Client: The target is an HTH cro/C1-type domain-containing protein, or possibly one domain of it: MSIKEAIDFLKQRGRFDSYAALARAAGMDRIRMQNIRAGVASPSVKEEFALAEACGMKPADAVALLEAAKDPESRSFWKKYSEVFRRPLNAPNRGRLLKA

The starting antibody Fv, numbered sequentially along each chain, is: VH: DVKLVESGGGLVKPGGSLKLSCAASGFTFDDYEMSWVRQTPEKRLEWVAIISWNSNLKYYSDSVKGRFTISRDNAKNTLYLQMSSLKSEDTAMYYCTRTDYGFFFYYGMAYWGQGTSVTVSS VL: DIQMTQSPASLSASVGETVTITCRASGNKPSNFAWYQQKQGKSPQLLVYNAANLLDGVPSRFSGSGSGTQYSLKINSLQPEDFGSYYCQHRYGKTTTFGGGTKLEIK

Structure prediction before any mutation:
């Protein structure tokens, strides 16, 4: 679970065909994006907010995702502030498998 | 329980307009990306439009681009689809869907309403 | 745009049989892949995500597999509640595409 993998997920979630397009939408330099994906640099919190907006994500979710990727030991802390970590997907009642 | 209820469908002539609504309950509506998906009489599923949690991003399939507008009112927990310049190929059951994302992946359209029927016929 | 070829379009099977439904993508793009079940008169329901992961509450007799251009949904030991239609979904970039569907009928 790396910063590169987190950026790859953001590109897919934001529906971009390239990382250059993602960087442009977030107001980031293309070389800066390459360096972040290569592990040479880490995104700033300001850049994480810009990425959230470009990808249609709530800032709390994007920041938590990227900050957890920067430091995996902090993941449980970020869980408290992120919908991605708080909400279980597997709702039991989808109308065909479980009853109340 | 997550519940999505579409309304506003009906019979309309070619070139006409309709506005569909989807009332959402059982979840925090403004946390979620929402979509419209339609099912043709031939039972084909076609993605129509998608809107981000705060309406800043909207995407449309090529078949409806320029004719349909997706919108949402987060204070009213309601998703909308304004349809204009309707064509016979727009005849379908229209579903409101909630898109769910997980940790580093796309779950998909996890919740669907029951649909509202649109028929475009002279 | 990626086209999805889903096969077969219809399938007749008996309770207790094992069936496989396939989807082929026209191009090898990194994608999100899902399977949906639609029972008659109902809306579609998400069944499998990320090609192989079952949603909670989906019976273990369902299994998804595949990557790249080839994806499969397998249903072991069919039950009466499994009859209906199945759709694959491929998502890449700005494109979301459903397969043409497979109607699974009781023999």
């Amino acid at each position: 679970m790396s910063i590169k993998e987190a950026i790859d997920f953001l590109k897919q979630r934001g529906r971009f065909d390239s990382y250059a397009a993602l960087a442009r939408a977030a107001g980031m330099d293309r070389i800066r994006m390459q360096n972040i994906r290569a592990g040479v640099a880490s995104p700033s919190v300001k850049e994480e907010f810009a990425l959230a907006e470009a990808c249609g994500m709530k800032p709390a979710d994007a920041v938590a995702l990227l900050e957890a990727a920067k430091d995996p030991e902090s993941r449980s802390f970020w869980k408290k502030y992120s919908e991605v970590f708080r909400r279980p997907l597997n709702a039991p009642n989808r109308g065909r498998l479980l009853k109340a | 329980d997550v519940k999505l209820v579409e309304s506003g469908g009906g019979l309309v002539k070619p070139g006409g307009s309709l506005k569909l609504s989807c009332a959402a309950s059982g979840f925090t509506f403004d946390d979620y990306e929402m979509s419209w998906v339609r099912q043709t009489p031939e039972k084909r599923l076609e993605w129509v439009a998608i809107i981000s949690w705060n309406s800043n991003l909207k995407y449309y399939s090529d078949s409806v681009k320029g004719r349909f507008t997706i919108s949402r009112d987060n204070a009213k927990n309601t998703l909308y689809l304004q349809m204009s310049s309707l064509k016979s190929e727009d005849t379908a059951m229209y579903y409101c869907t909630r898109t769910d994302y997980g940790f580093f992946f796309y779950y998909g359209m996890a919740y669907w309403g029951q649909g509202t029927s649109v028929t475009v016929s002279s | 745009d990626i086209q999805m070829t889903q096969s077969p379009a219809s399938l007749s099977a008996s309770v207790g049989e094992t069936v496989t439904i396939t989807c082929r993508a026209s191009g090898n793009k990194p994608s999100n892949f899902a399977w949906y079940q639609q029972k008659q008169g109902k809306s579609p329901q998400l069944l499998v995500y990320n090609a192989a992961n079952l949603l909670d509450g989906v019976p273990s007799r369902f299994s998804g597999s595949g990557s790249g251009t080839q994806y499969s949904l397998k249903i072991n030991s069919l039950q009466p509640e499994d009859f209906g239609s199945y759709y694959c979904q491929h998502r890449y970039g700005k494109t979301t595409t459903f397969g043409g569907g497979t109607k699974l009928e009781i023999k």

Consultant: Every structure and outcome here is computed, and none is confirmed by experiment.

Client: Does light Asn32Phe represent a predicted improvement in binding?

Consultant: Yes, an improvement. In CDR-L1, the asparagine only grazes target Gln12, whereas the phenylalanine lies against both Gln12 and Phe9. The ring probably covers this helical surface better, even though heavy Tyr101 leaves target Phe9 and light Lys94 slips from target Arg15. This mutant becomes the incumbent, the design to beat.

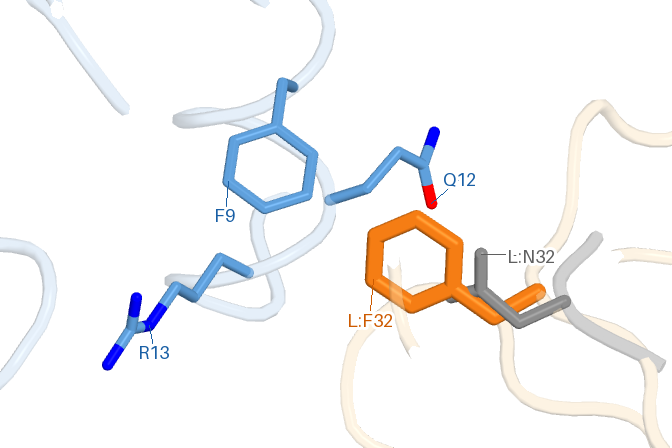
Light Asn32Phe beside target Phe9, Gln12 and Arg13, with the old side chain gray, the new one orange and target residues blue. Only one of the repeated predictions is pictured each time, with dashes for its possible hydrogen bonds; the description keeps to bonds found in a majority of the models.

Client: Heavy Phe104Trp with light Lys94Leu: good idea or bad for binding?

Consultant: Bad idea; predicted binding drops sharply. Heavy Phe104, in CDR-H3, nestles among target Met1, Ala6, Phe9 and Leu65. The tryptophan sits by Arg75 and Lys79 instead, perhaps too bulky for that hydrophobic patch. Light Leu94 meets target Arg13, the binder moves, and heavy Glu33 switches its salt bridge from target Arg15 to Arg13. Either substitution could be responsible.

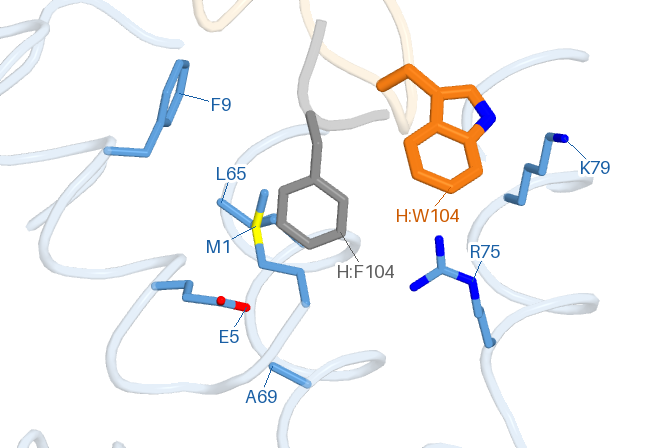
Heavy Phe104Trp, with target Met1, Phe9, Leu65, Arg75 and Lys79.

Client: For heavy Phe29Asp/Tyr107Ala, which way does predicted binding move?

Consultant: Steeply downward. Heavy Phe29 has no stable target contact, while the aspartate reaches target Arg87; position 107 touches target Leu89 before and after. Heavy Asp31 loses its salt bridge to target Lys58. Phenylalanine at 29 usually anchors CDR-H1, so a disturbed loop is one possible cause.

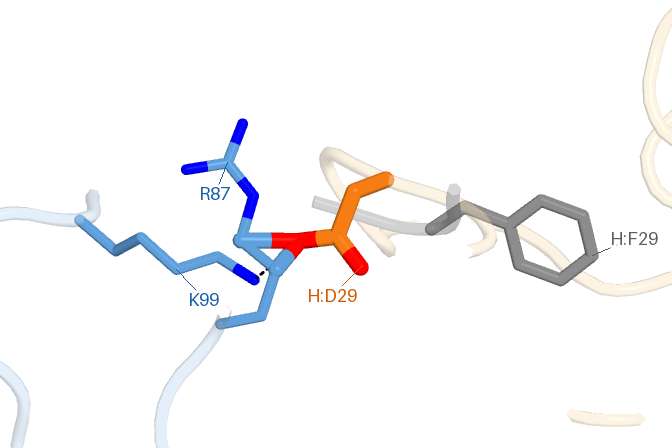
Heavy Phe29Asp, with target Arg87 and Lys99.

Client: Should light Pro30Tyr/Leu55Asp make the binder stickier?

Consultant: No, it is predicted to be about equally sticky. Light Pro30 just brushes target Gln12, while the tyrosine hydrogen-bonds to Glu5 and touches Asp8. Light Asp55 trades the leucine's packing against target Leu89 and Arg94 for a salt bridge with Arg94. The binder resettles, but the new polar contacts bring no net gain, so the incumbent stays.

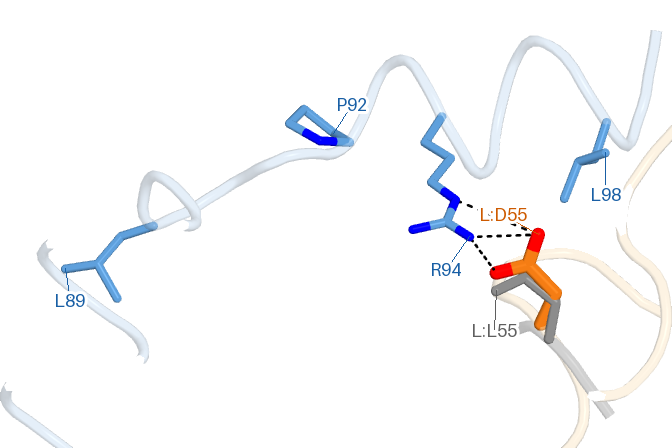
Light Leu55Asp, with target Leu89 and Arg94.

Client: With heavy Tyr59Leu/Tyr106Arg, would you expect a stronger or weaker binder?

Consultant: Weaker, in the prediction. Heavy Leu59 still rests against target Arg15. Heavy Tyr106 only skims target Phe9, whereas the arginine hydrogen-bonds to the Leu89 backbone. As the binder shifts, heavy Phe103 loses target Ala68 and heavy Phe104 loses target Leu65, which may cost more than the new bond supplies.

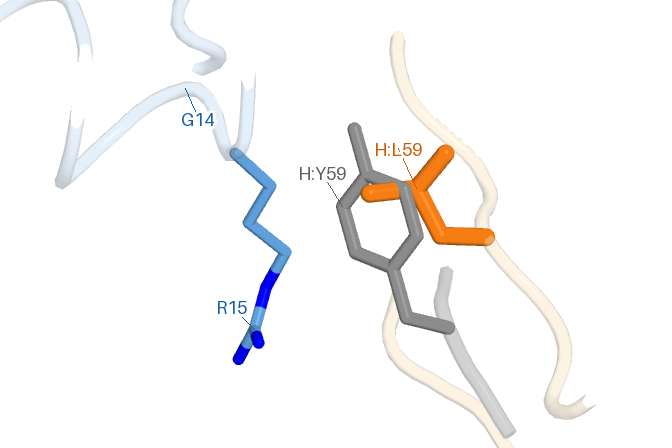
Heavy Tyr59Leu, with target Gly14 and Arg15.

Client: Sort heavy Tyr101Val: stronger binder, weaker binder or no change?

Consultant: A much weaker binder, as modelled. The valine still touches target Arg13, but light Phe32 loses target Phe9 and Gln12, and light Arg91 loses its hydrogen bond to the Arg13 backbone. The tyrosine ring seems to brace the neighbouring light-chain contacts in a way a small branched side chain cannot.

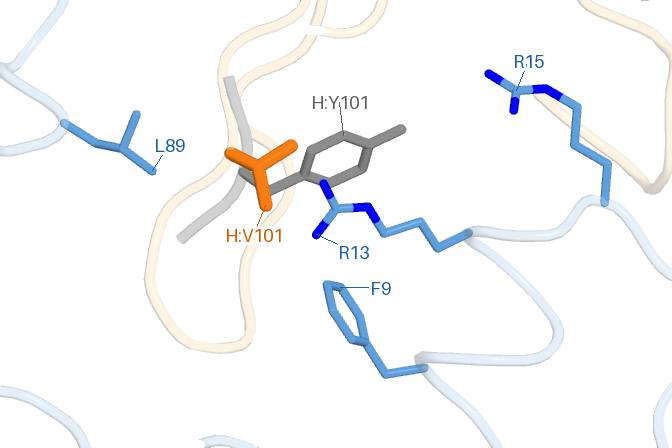
Heavy Tyr101Val, with target Phe9, Arg13 and Arg15.

Client: Is heavy Glu33Ser/Tyr107Leu an improvement?

Consultant: No, a large predicted regression. In the incumbent, heavy Glu33 forms a salt bridge with target Arg15, and heavy Tyr107 leans on target Leu89. The mutant cannot be placed reliably, so its contacts are unknown. Removing the arginine's acidic partner is a plausible cause, though both mutants lacking Tyr107 also fare badly.

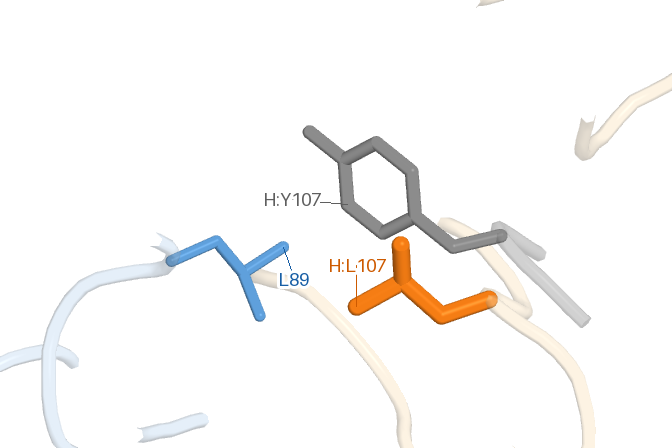
Heavy Tyr107Leu, with target Leu89.

Client: And heavy Phe103Tyr, good idea or bad?

Consultant: Neither, really; predicted binding holds steady. The phenylalanine lies against target Leu65 and Ala68. With the binder repositioned, the tyrosine keeps Leu65, meets Lys79 and hydrogen-bonds to the Ala64 backbone. That bond may merely repay the cost of burying a hydroxyl. Phe103 stays.

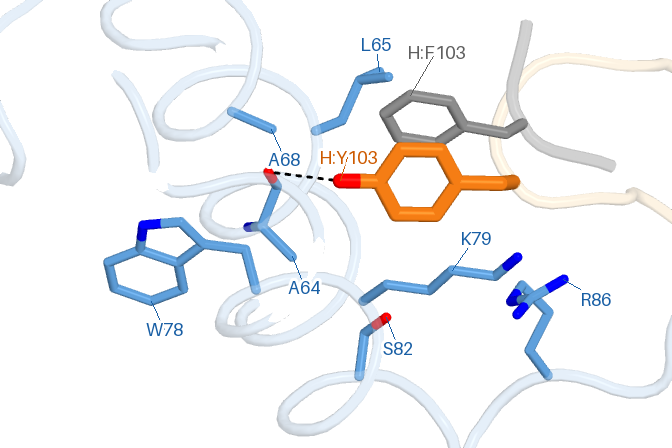
Heavy Phe103Tyr, with target Ala64, Leu65, Ala68 and Lys79.

Client: What direction does binding take with heavy Trp53Arg and light Leu55Asp?

Consultant: Far downward, by prediction. Heavy Trp53, in CDR-H2, covers target Met57 and Lys58 and hydrogen-bonds to the Met57 backbone. The arginine stays on that loop but loses the bond and puts a positive charge near Lys58. Light Asp55 pairs with target Arg96 as the binder moves. Since Leu55Asp was part of a neutral mutant earlier, I suspect the arginine, without proof.

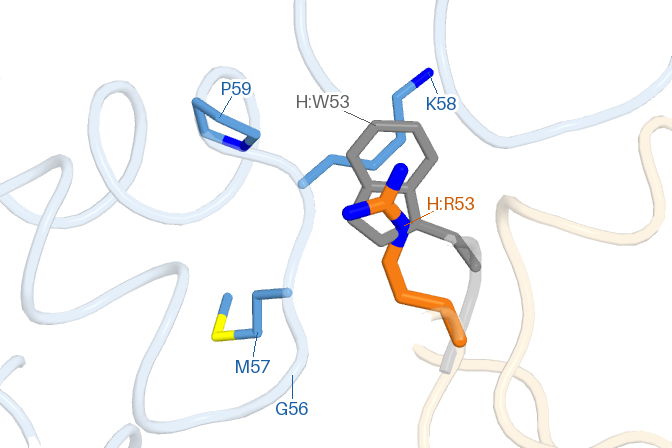
Heavy Trp53Arg, with target Gly56, Met57 and Lys58.

Client: Does heavy Ser52Gly make it stickier?

Consultant: No, less sticky in the model. The serine sits against target Gly56, and glycine gives up that contact. It may also loosen CDR-H2. A new hydrogen bond from heavy Tyr59 to the target Gly14 backbone apparently does not compensate.

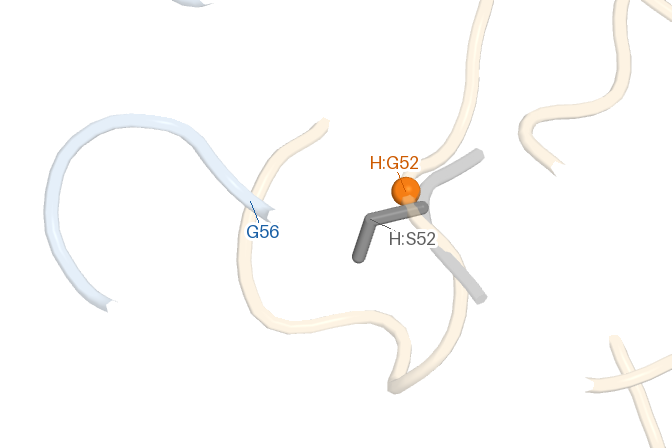
Heavy Ser52Gly, with target Gly56.

Client: Would heavy Tyr59Leu alone be stronger or weaker?

Consultant: Neither; predicted binding is comparable to the incumbent's. Leucine rests against target Arg15 as tyrosine does, though the binder shifts and heavy Leu57 leaves target Cys55. A ring seems optional here, which points to Tyr106Arg, or the combination, as the earlier pair's problem. Tyr59 stays.

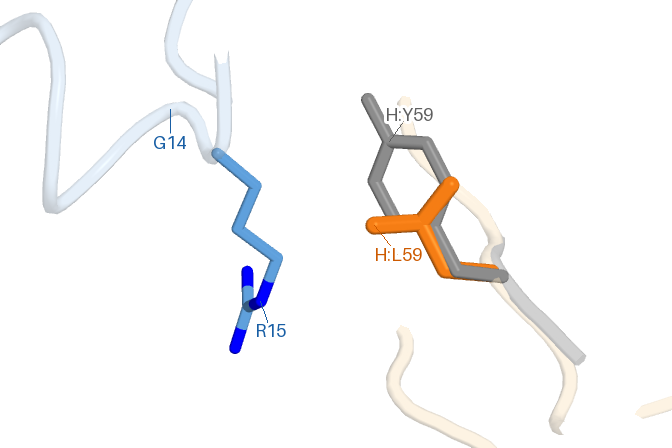
Heavy Tyr59Leu as a single substitution, with target Gly14 and Arg15.

Client: Which bin for heavy Trp53Tyr/Phe105Tyr?

Consultant: Stronger binder, as computed, and the new incumbent. Heavy Tyr53 gives up the tryptophan's hydrogen bond to the target Met57 backbone but spans Gly56, Met57 and Lys58. Heavy position 105 only grazes target Phe9 either way. The smaller ring at 53 may fit the loop better, but neither substitution can be credited alone.

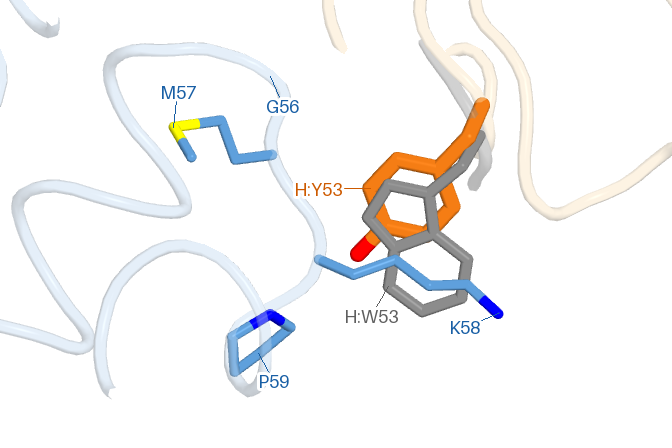
Heavy Trp53Tyr, with target Gly56, Met57 and Lys58.

Client: Does heavy Leu57Val with light Phe32Trp improve binding?

Consultant: No; predicted binding is neither better nor worse. Heavy Val57 keeps target Gly56 but no longer reaches Cys55. Light Trp32 covers target Phe9, Gln12 and Arg13 just as the phenylalanine does, so the larger ring seems to fit without finding new partners. Neither is kept.

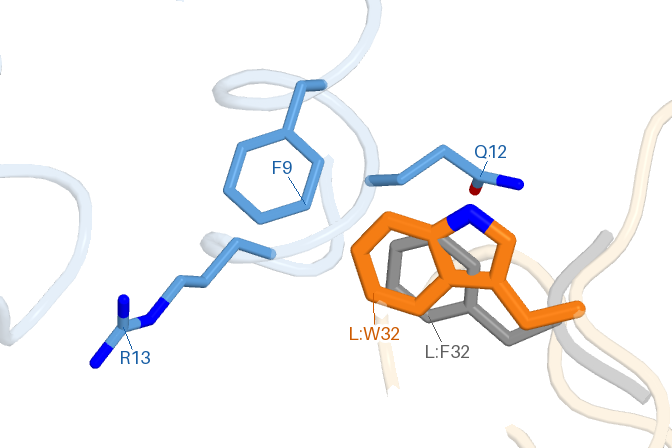
Light Phe32Trp, with target Phe9, Gln12 and Arg13.

Client: Light Leu55Ala/Arg91Leu: good idea or bad?

Consultant: Bad idea; expected affinity falls. Light Ala55 loses a faint contact with target Arg94. Light Arg91, in CDR-L3, hydrogen-bonds to the backbone of target Gln12 and Arg13 and lies against Arg15, despite their like charges. In the shifted complex, the leucine retains only a main-chain bond to Gln12. The arginine's contacts probably outweigh its repulsion, though this pair cannot settle that.

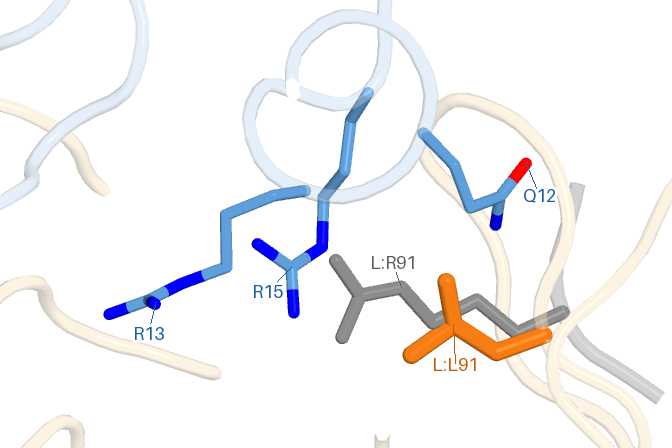
Light Arg91Leu, with target Gln12, Arg13 and Arg15.

Client: Which way does binding go with heavy Tyr53Phe/Leu57Thr?

Consultant: Downward, in the prediction. Heavy Phe53 keeps the tyrosine's contacts with target Gly56, Met57 and Lys58, but heavy Thr57 loses Cys55 and Gly56. A short polar side chain may suit that spot poorly, although the missing hydroxyl at 53 could also matter.

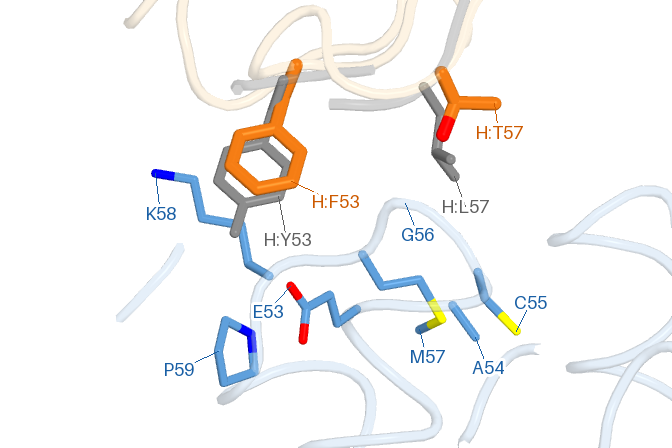
Heavy Tyr53Phe/Leu57Thr, with target Cys55, Gly56, Met57 and Lys58.

Client: Is heavy Leu57Trp with light Arg91Trp any stickier?

Consultant: No, far less sticky, as modelled. Heavy Trp57 keeps target Gly56 but exchanges Cys55 for Arg15. Light Trp91 also meets Arg15, without the arginine's hydrogen bonds to the target backbone. The binder moves, heavy Ile50 loses target Arg15, and light Phe32 loses target Arg13. The bulky rings may be crowding the site.

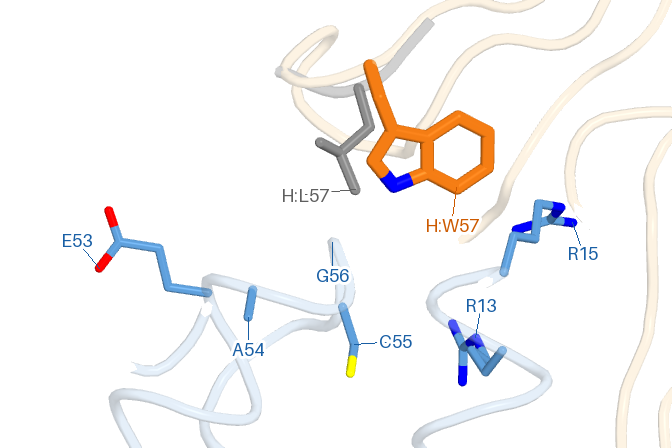
Heavy Leu57Trp, with target Arg15, Cys55 and Gly56.

Client: Would you call heavy Ile50Gln with light Thr96Asp stronger or weaker?

Consultant: Stronger, by prediction, and it becomes the incumbent. Heavy Ile50 merely touches target Arg15, while the glutamine hydrogen-bonds to it. Light Thr96 has no lasting contact, while the aspartate forms a salt bridge with the same arginine. The binder resettles: heavy Glu33 gives up its bridge, and light Gly93 bonds to Arg15 through its backbone. Polar partners probably suit the arginine's charged tip, though the credit belongs to the pair.

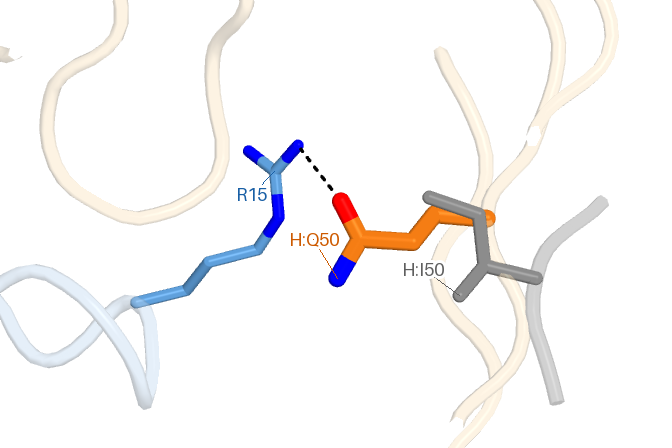
Heavy Ile50Gln, with target Arg15.

Client: Where would you sort heavy Phe103Leu with light Phe32Leu?

Consultant: Under weaker binder, as predicted. Heavy Leu103 keeps target Ala64 and Leu65 but loses Ala68, Trp78 and Lys79. Light Leu32 falls away from target Phe9, Gln12 and Arg13. Leucine appears to lack the rings' reach, so both phenylalanines stay.

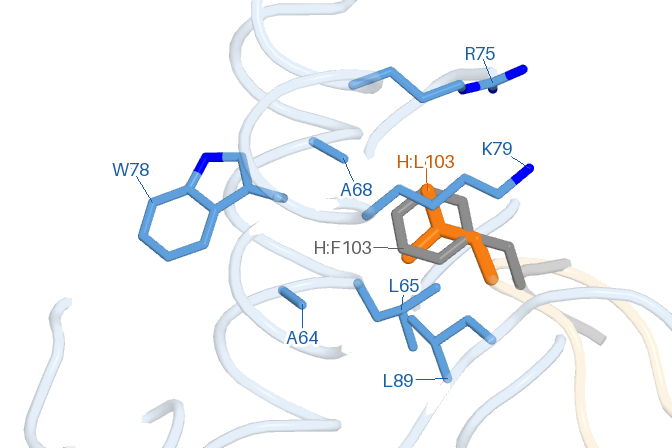
Heavy Phe103Leu, with target Ala64, Leu65, Ala68, Trp78 and Lys79.

Client: Which design comes out best overall?

Consultant: The one carrying heavy Ile50Gln/Trp53Tyr/Phe105Tyr and light Asn32Phe/Thr96Asp. It is predicted to bind far better than the start, with a confidently modelled interface: VH: DVKLVESGGGLVKPGGSLKLSCAASGFTFDDYEMSWVRQTPEKRLEWVAQISYNSNLKYYSDSVKGRFTISRDNAKNTLYLQMSSLKSEDTAMYYCTRTDYGFFYYYGMAYWGQGTSVTVSS VL: DIQMTQSPASLSASVGETVTITCRASGNKPSFFAWYQQKQGKSPQLLVYNAANLLDGVPSRFSGSGSGTQYSLKINSLQPEDFGSYYCQHRYGKTDTFGGGTKLEIK

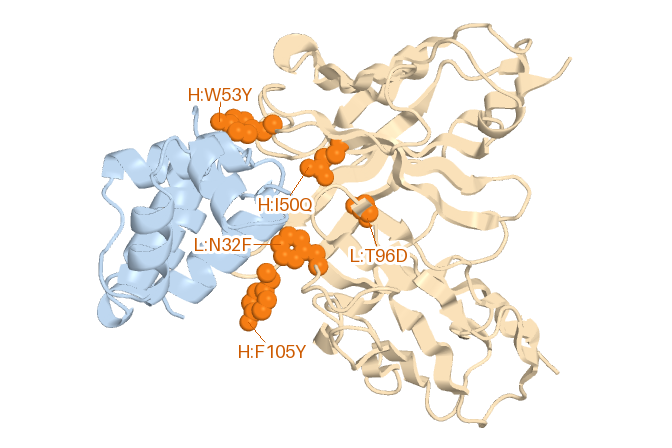
The whole final complex, with the target pale blue, the binder pale orange and side chains that differ from the start as orange spheres.

Client: What does this target want from a binder?

Consultant: The predictions favor aromatic rings against its helices: light Phe32 over target Phe9, Gln12 and Arg13, heavy Tyr101 beside Arg13, and heavy Phe103 and Phe104 around Leu65. Tryptophan at light 32 and tyrosine at heavy 103 appear tolerated.

Around target Arg15, they favor an acidic partner and a hydrogen-bonding one, here light Asp96 and heavy Gln50, with light Arg91 holding the nearby backbone. Along target Cys55 to Lys58, they favor heavy Ser52, Tyr53 and a medium hydrophobic side chain at 57, with heavy Asp31 pairing with Lys58.

They disfavor valine at heavy 101 and glycine at heavy 52. With less certainty, because these come in pairs, avoid tryptophan at heavy 104, arginine at heavy 53 or 106, leucine at heavy 103 or light 32, and replacing light Arg91 or heavy Phe29, Glu33 or Tyr107. An extra hydrogen bond or salt bridge does not guarantee better predicted binding, especially when it displaces existing packing.